# Substitutions in a nanobody against a single-stranded DNA-binding protein

The target was a single-stranded DNA-binding protein from Planctomycetota: MASYNRVILLGNLVRDIELKYTTSRLAVCQNAIAVNERRKNAAGEWVDETSFVDVTFFGRTAEVVAEYLGKGSPIFVEGKLKQDTWEKDGQKRSKLYVIVDRMQLIGSRNESKGSGAPRPQSNGNRFADQEQHVSPDMHVSEVGDGGFIDEDMPF

The starting design was this nanobody: QVQLVESGGGLVQAGGSLRLSCAASGRTSSIDASGWFRQAQGKEREFVATIDHESGSTYYTNSVKGRFTISRDDATNTVYLQMNSLKPEDTAIYYCAAKITFRGPHGGFRKIIIYWGQGTQVTVSS

Backbone model:
Amino acid sequence: MASYNRVILLGNLVRDIELKYTTSRLAVCQNAIAVNERRKNAAGEWVDETSFVDVTFFGRTAEVVAEYLGKGSPIFVEGKLKQDTWEKDGQKRSKLYVIVDRMQLIGSRNESKGSGAPRPQSNGNRFADQEQHVSPDMHVSEVGDGGFIDEDMPF
Amino acid sequence: QVQLVESGGGLVQAGGSLRLSCAASGRTSSIDASGWFRQAQGKEREFVATIDHESGSTYYTNSVKGRFTISRDDATNTVYLQMNSLKPEDTAIYYCAAKITFRGPHGGFRKIIIYWGQGTQVTVSS
């Protein structure tokens, strides 16, 4: 039976960059990408929808992310959807994420505010504090999942 | 899904008061937070106030603290913004928003949806 598995994302990194190495010295970087959309729902109302997709970079791509990008950096990625499953305390657990095999570095989404310098020479953390038409945080990060919601959400 | 209808806007003199209402209908039990935003002519939409539906905790932007109060009536699914001591700088279209958070297993995928009302004009004359 034939199958096909590709994911393409354009969005912003949501966490601080943390580079790790496996015992075989393979570089690994785990993060997430926020993908925003304004859409019309079935009732005809315009809504803002944000999806947070876990991504993992390996090898050279992980090193490039750690060297040139930071929290909030815009990024284009292409990869495969991967599901990991395991058992903890008698319960089955799973995680769905993208293994990135191609990426492109992109200019800032905050260009209208003068913070859109090319990476990485411009500052890897500059996007982490910049909002795209959103107000100051509303402490929605207490929802208990990732520590990234406040920088990308209107409330 | 969720529909939001604002009311209570209008023209008021500086120093006056208005009370905005935001009636929610549809799947309102899924809403975990509500808020008010405003957009002045030629400016970006900005946060005004929010209320968490579970804890009742409120937060305000600094320019409205002490003057505006957000509250919620659970029985009627209505969120209010009491605006006192209004200033010409408060002139804007005021939008109600409702947030629904969907959680994925083990943090692999999750989604947040924000519904917006149509907006109500508040004009404060000097």

In the starting model, CDR3 lay along a target strand, with binder G108, R110, I112 and I114 making backbone hydrogen bonds to target D54, F52, T50 and D48. Binder K111 formed a salt bridge with target E49, while binder A33, F37, A97 and K99 gathered around the target's last residue, F155.

All structures and changes in binding were computed, and none was confirmed by measurement. Numbering is sequential along each chain, and residues belong to the binder unless marked as the target's. Each mutant was compared with the parent sequence, the best design up to that point.

1. H106→Q/R110→Y changed two CDR3 residues. H106 had grazed target S94 and K95, and R110 had packed against target F52 and F148. I'd call this mutant a predicted winner, and it became the parent. The pose shifted: Q106 hydrogen-bonded to target Q83 and S94, and G107 gained backbone bonds to target S94 and L96. Y110 kept arginine's contacts. Better anchoring of the loop probably helped, though neither substitution was tested alone.

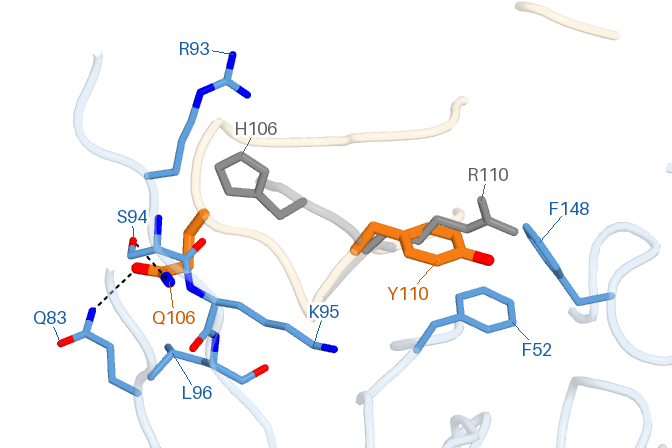
H106→Q/R110→Y near target F52, Q83 and S94, with old side chains gray, new ones orange and target residues blue. Here and below, any dashes link polar atoms that lie close in one sampled model; the text goes by what most predictions agree on, which may be fewer bonds.

2. Y59→R/R103→Q replaced a CDR2 tyrosine with no steady contact and a CDR3 arginine that brushed target F148. Judged against the parent, it conferred greatly diminished predicted binding. No reliable pose emerged, which such sparse contacts did not explain.

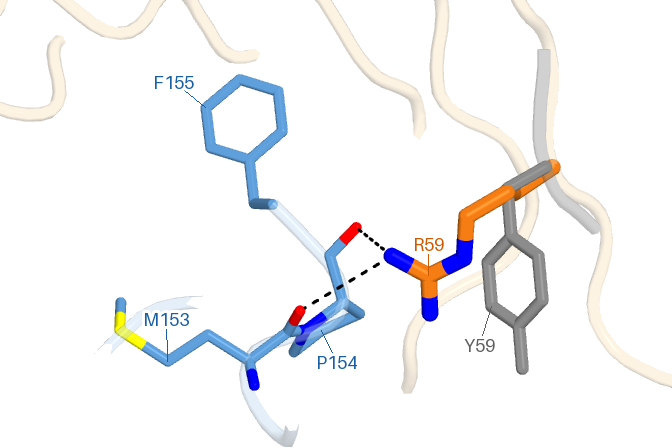
Y59→R with target M153, P154 and F155.

3. Q106→R/I112→F altered the glutamine bonded to target Q83 and S94 and an isoleucine packed against target F52 and F148. The modelled interaction was severely weakened, and the binder could not be placed with confidence. Either larger side chain may have crowded the paired strands.

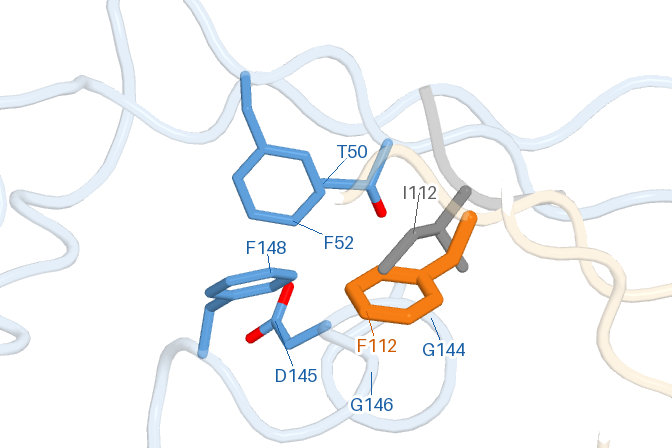
I112→F overlaid on the parent's pose, near target T50, F52 and F148.

4. E54→K/I112→T reversed a CDR2 charge that had no steady partner and put a smaller, polar residue beside target F52. Set against the parent, this was a far weaker predicted binder, without a dependable pose. The pairing left the responsible substitution unclear.

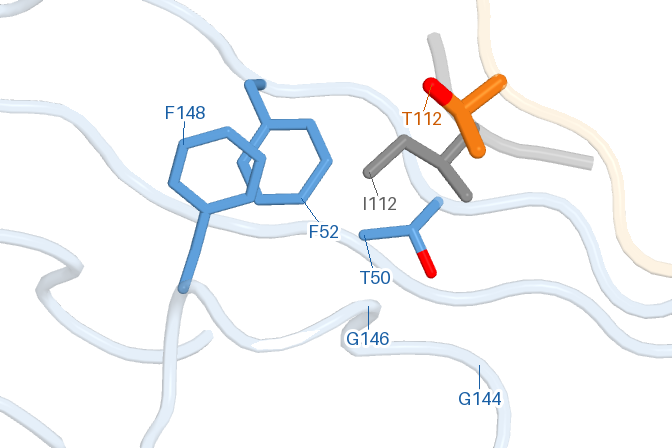
I112→T overlaid on the parent's pose, near target T50, F52 and F148.

5. Y59→I/Y115→F changed the uncommitted CDR2 tyrosine and removed the hydroxyl from a CDR3 ring resting on target V47. What followed for predicted binding was essentially no net effect, so the parent stayed. I59 only skimmed target P154. F115 still packed on target V47, suggesting that the hydroxyl was dispensable.

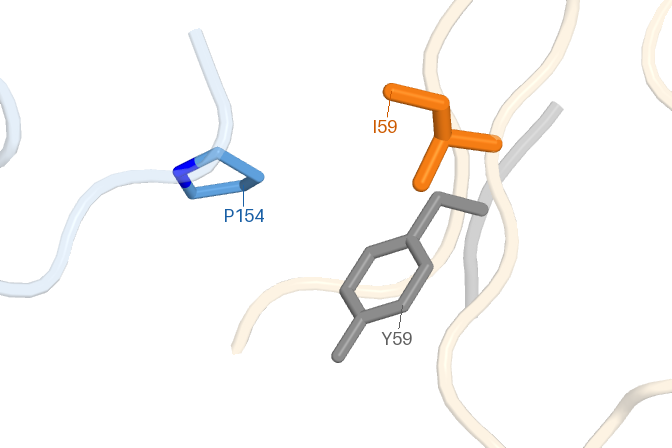
Y59→I beside target P154.

6. T50→N/I112→T changed a CDR2 threonine touching target F155 and the isoleucine against target F52 and F148. This mutant's predicted binding outperformed the parent's, and both substitutions were carried forward. In a shifted pose, N50 met target F127, while D52 and K99 engaged target R126. T112 kept its strand pairing and added a hydrogen bond to target Q130, so the new polar contacts may have helped. Threonine was evidently acceptable here, casting suspicion on E54→K in mutant 4.

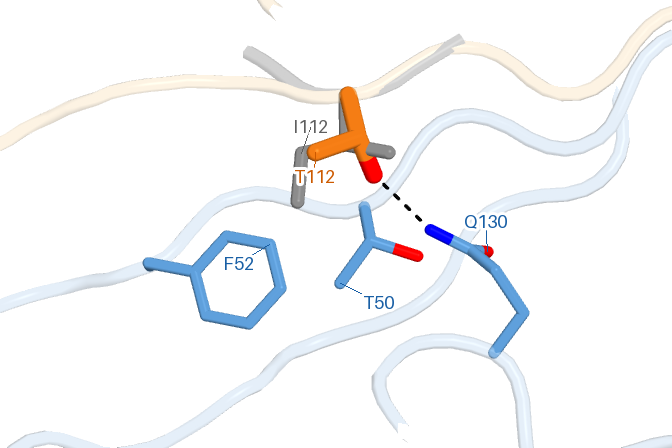
I112→T near target T50, F52 and Q130, with the old binder overlaid on the new pose.

7. Y59→E/G108→S replaced the tyrosine, now against target S122, G124 and N125, and the glycine backbone-bonded to target D54. I'd call it a heavy loser in the predictions, with no trustworthy pose. Position 108 may have lacked room for a side chain, although the glutamate could also have been responsible.

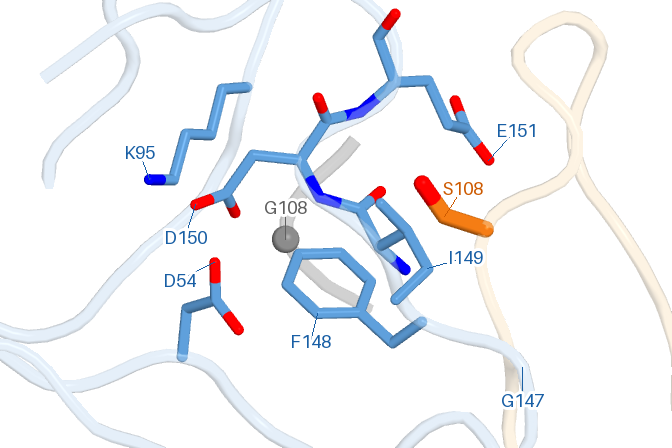
G108→S overlaid on the parent's pose, near target D54 and K95.

8. Q106→H/T112→I restored two starting residues, replacing those hydrogen-bonded to target S94 and Q130, respectively. Judged against the parent, it conferred diminished predicted binding. H106 kept glutamine's contacts, but I112 traded the bond to target Q130 for packing on target M153, and the shifted pose lost target R126. I suspect position 112, since isoleucine has no hydroxyl to offer.

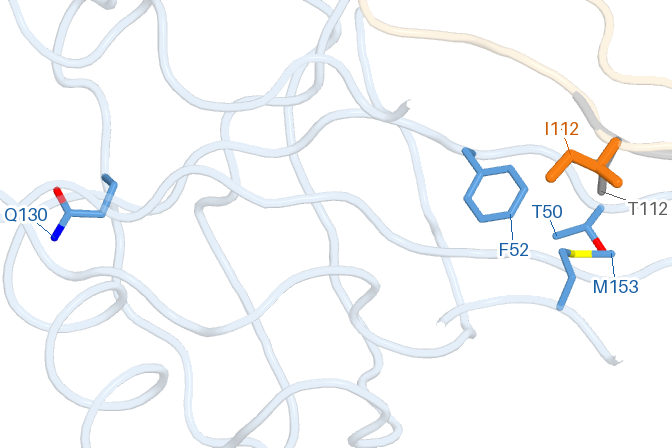
T112→I with target T50, F52, Q130 and M153.

9. N50→T/Q106→F changed the asparagine against target F127 and the glutamine bonded to target S94. The modelled interaction was weakened. The pose moved, releasing target R126 and bringing T50 against target P154. F106 still packed on target S94 and L96, but its ring could not supply the hydrogen bond, a plausible part of the cost.

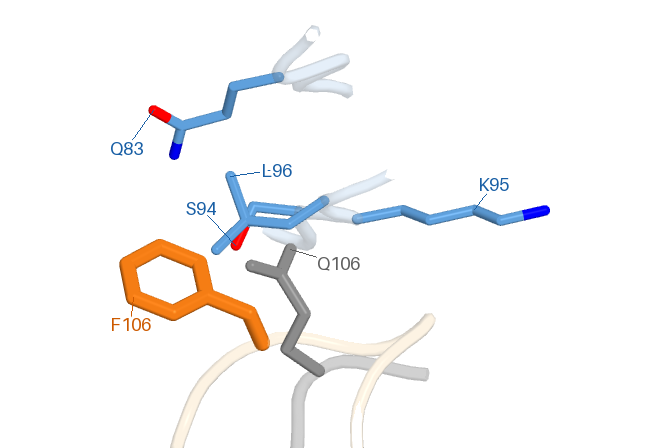
Q106→F with target Q83, S94, K95 and L96.

10. N50→I/I114→V changed two residues touching target F127, of which I114 also touched target Q130. Set against the parent, this was a stronger predicted binder, and it took over as parent. The pose shifted away from target R126. I50 packed against target M153, P154 and F155, with A33 and F47 joining in, while V114 kept its backbone bond and met target F155. The pair probably made a better hydrophobic seat for the target's C-terminus.

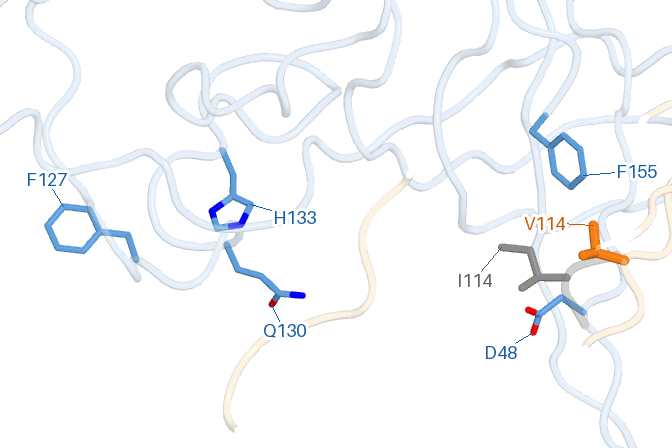
I114→V with target D48, F127, Q130 and F155.

11. Y59→R/F109→V replaced the tyrosine, now lying against target D152, M153 and P154, and the CDR3 phenylalanine covering target S51 and V53. What followed for predicted binding was severe impairment, with no convincing pose. Losing either ring could have removed useful packing.

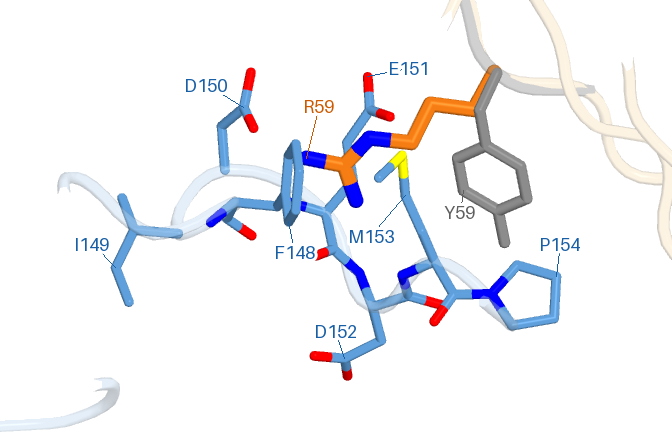
Y59→R overlaid on the parent's pose, near target D152, M153 and P154.

12. I50→T/Y110→R returned to the starting residues where I50 met the target's C-terminus and Y110 met target F52. Predicted binding fell far below the parent's, and the placement was uncertain. Reduced hydrophobic packing may have contributed, but the starting design had docked with both residues, so their effect apparently depended on the surrounding sequence.

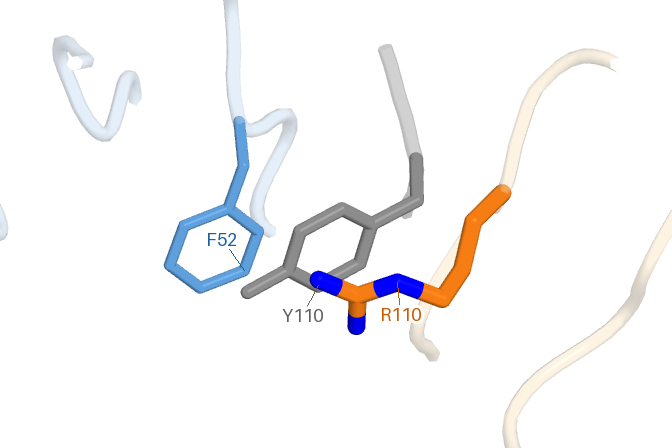
Y110→R overlaid on the parent's pose, beside target F52.

13. G108→H/F109→L changed the neighbors that paired with target D54 and covered target S51 and V53. I'd call it a loser by a wide predicted margin, lacking a credible pose. Leucine preserved hydrophobicity, so I suspect the bulk added at 108, though the ring at 109 may also have mattered.

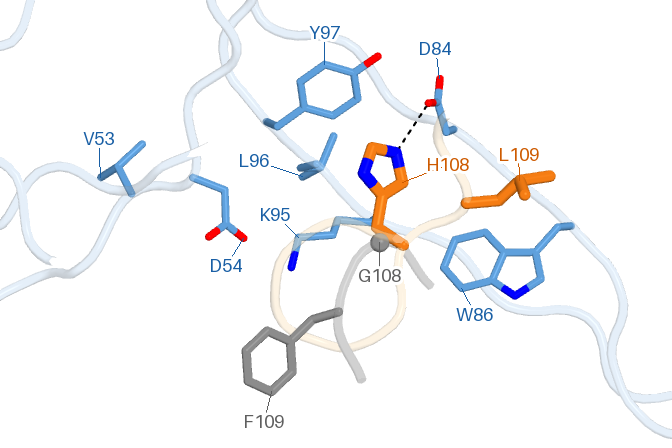
G108→H/F109→L with target V53, D54, K95 and L96.

14. G35→R/G108→L enlarged a CDR1 glycine at the edge of target F155 and the glycine paired with target D54. Judged against the parent, it conferred sharply diminished predicted binding, and no pose was secure. Crowding at either site was plausible.

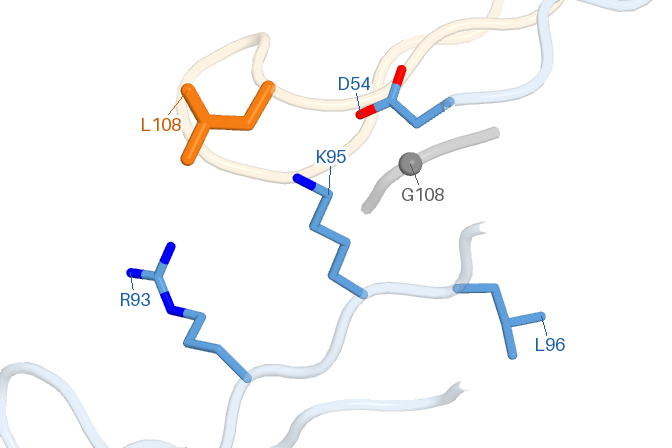
G108→L overlaid on the parent's pose, near target D54, K95 and L96.

15. G108→S/F109→G added a small side chain opposite target D54 and removed the ring over target S51 and V53. The modelled interaction was greatly weakened, leaving no reliable placement. Moving the glycine along by one probably sacrificed packing and may have disturbed the loop's turn.

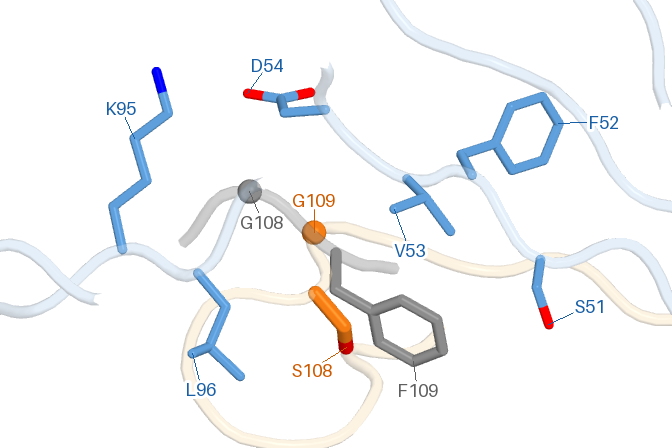
G108→S/F109→G overlaid on the parent's pose, near target S51, V53 and D54.

16. G108→R/Y110→M changed the residues backbone-bonded to target D54 and F52. Set against the parent, this was a much weaker predicted binder, with its position unresolved. Any attraction between arginine and target D54 apparently failed to offset the loss of the glycine, the aromatic ring or both.

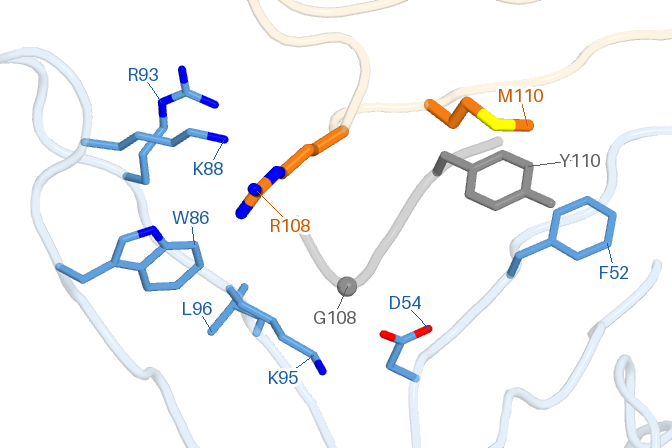
G108→R/Y110→M overlaid on the parent's pose, near target F52, D54 and K95.

17. S34→I/Y59→S replaced a CDR1 serine grazing target F155 and the tyrosine against target D152, M153 and P154. What followed for predicted binding was a large impairment, without a dependable pose. Serine may have offered too little surface at 59, or isoleucine may have disturbed CDR1.

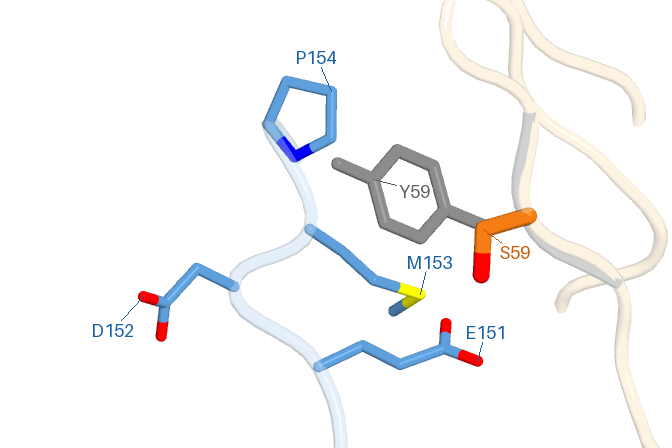
Y59→S overlaid on the parent's pose, near target D152, M153 and P154.

The best design overall was mutant 10, carrying T50→I/H106→Q/R110→Y/I112→T/I114→V relative to the start. Its predicted binding was far better than the starting design's, although its modelled interface was only moderately confident.

Its sequence was: QVQLVESGGGLVQAGGSLRLSCAASGRTSSIDASGWFRQAQGKEREFVAIIDHESGSTYYTNSVKGRFTISRDDATNTVYLQMNSLKPEDTAIYYCAAKITFRGPQGGFYKTIVYWGQGTQVTVSS

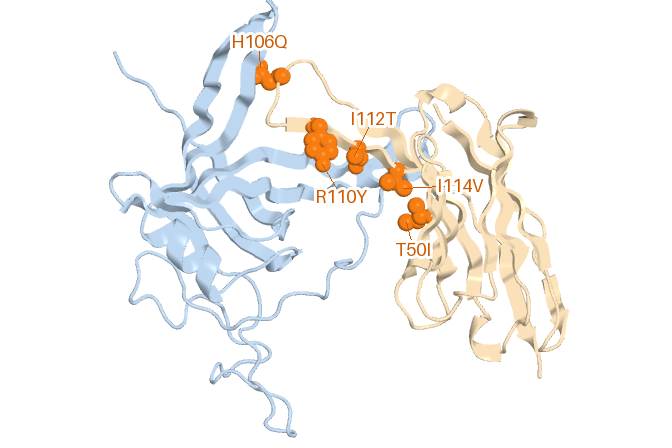
The final complex, with the target pale blue, the binder pale orange and side chains differing from the start as orange spheres.

For this target, the predictions favored a CDR3 that paired through its backbone with target D48, T50, F52 and D54, and reached target S94 and L96 through G107. Along that loop they favored hydrogen-bonding glutamine at 106, glycine at 108, aromatic rings at 109 and 110, and small β-branched threonine and valine at 112 and 114. Either tyrosine or phenylalanine served at 115. The K111 salt bridge to target E49 was retained but never tested.

They also favored a largely hydrophobic seat for target M153, P154 and F155, built from A33, F37, F47, I50, Y59 and V114. The main things to avoid were any side chain at 108, loss of the ring at 109, arginine or phenylalanine at 106, and charged or small polar residues at 59. Because substitutions always came in pairs, these preferences remained inferences about the individual positions.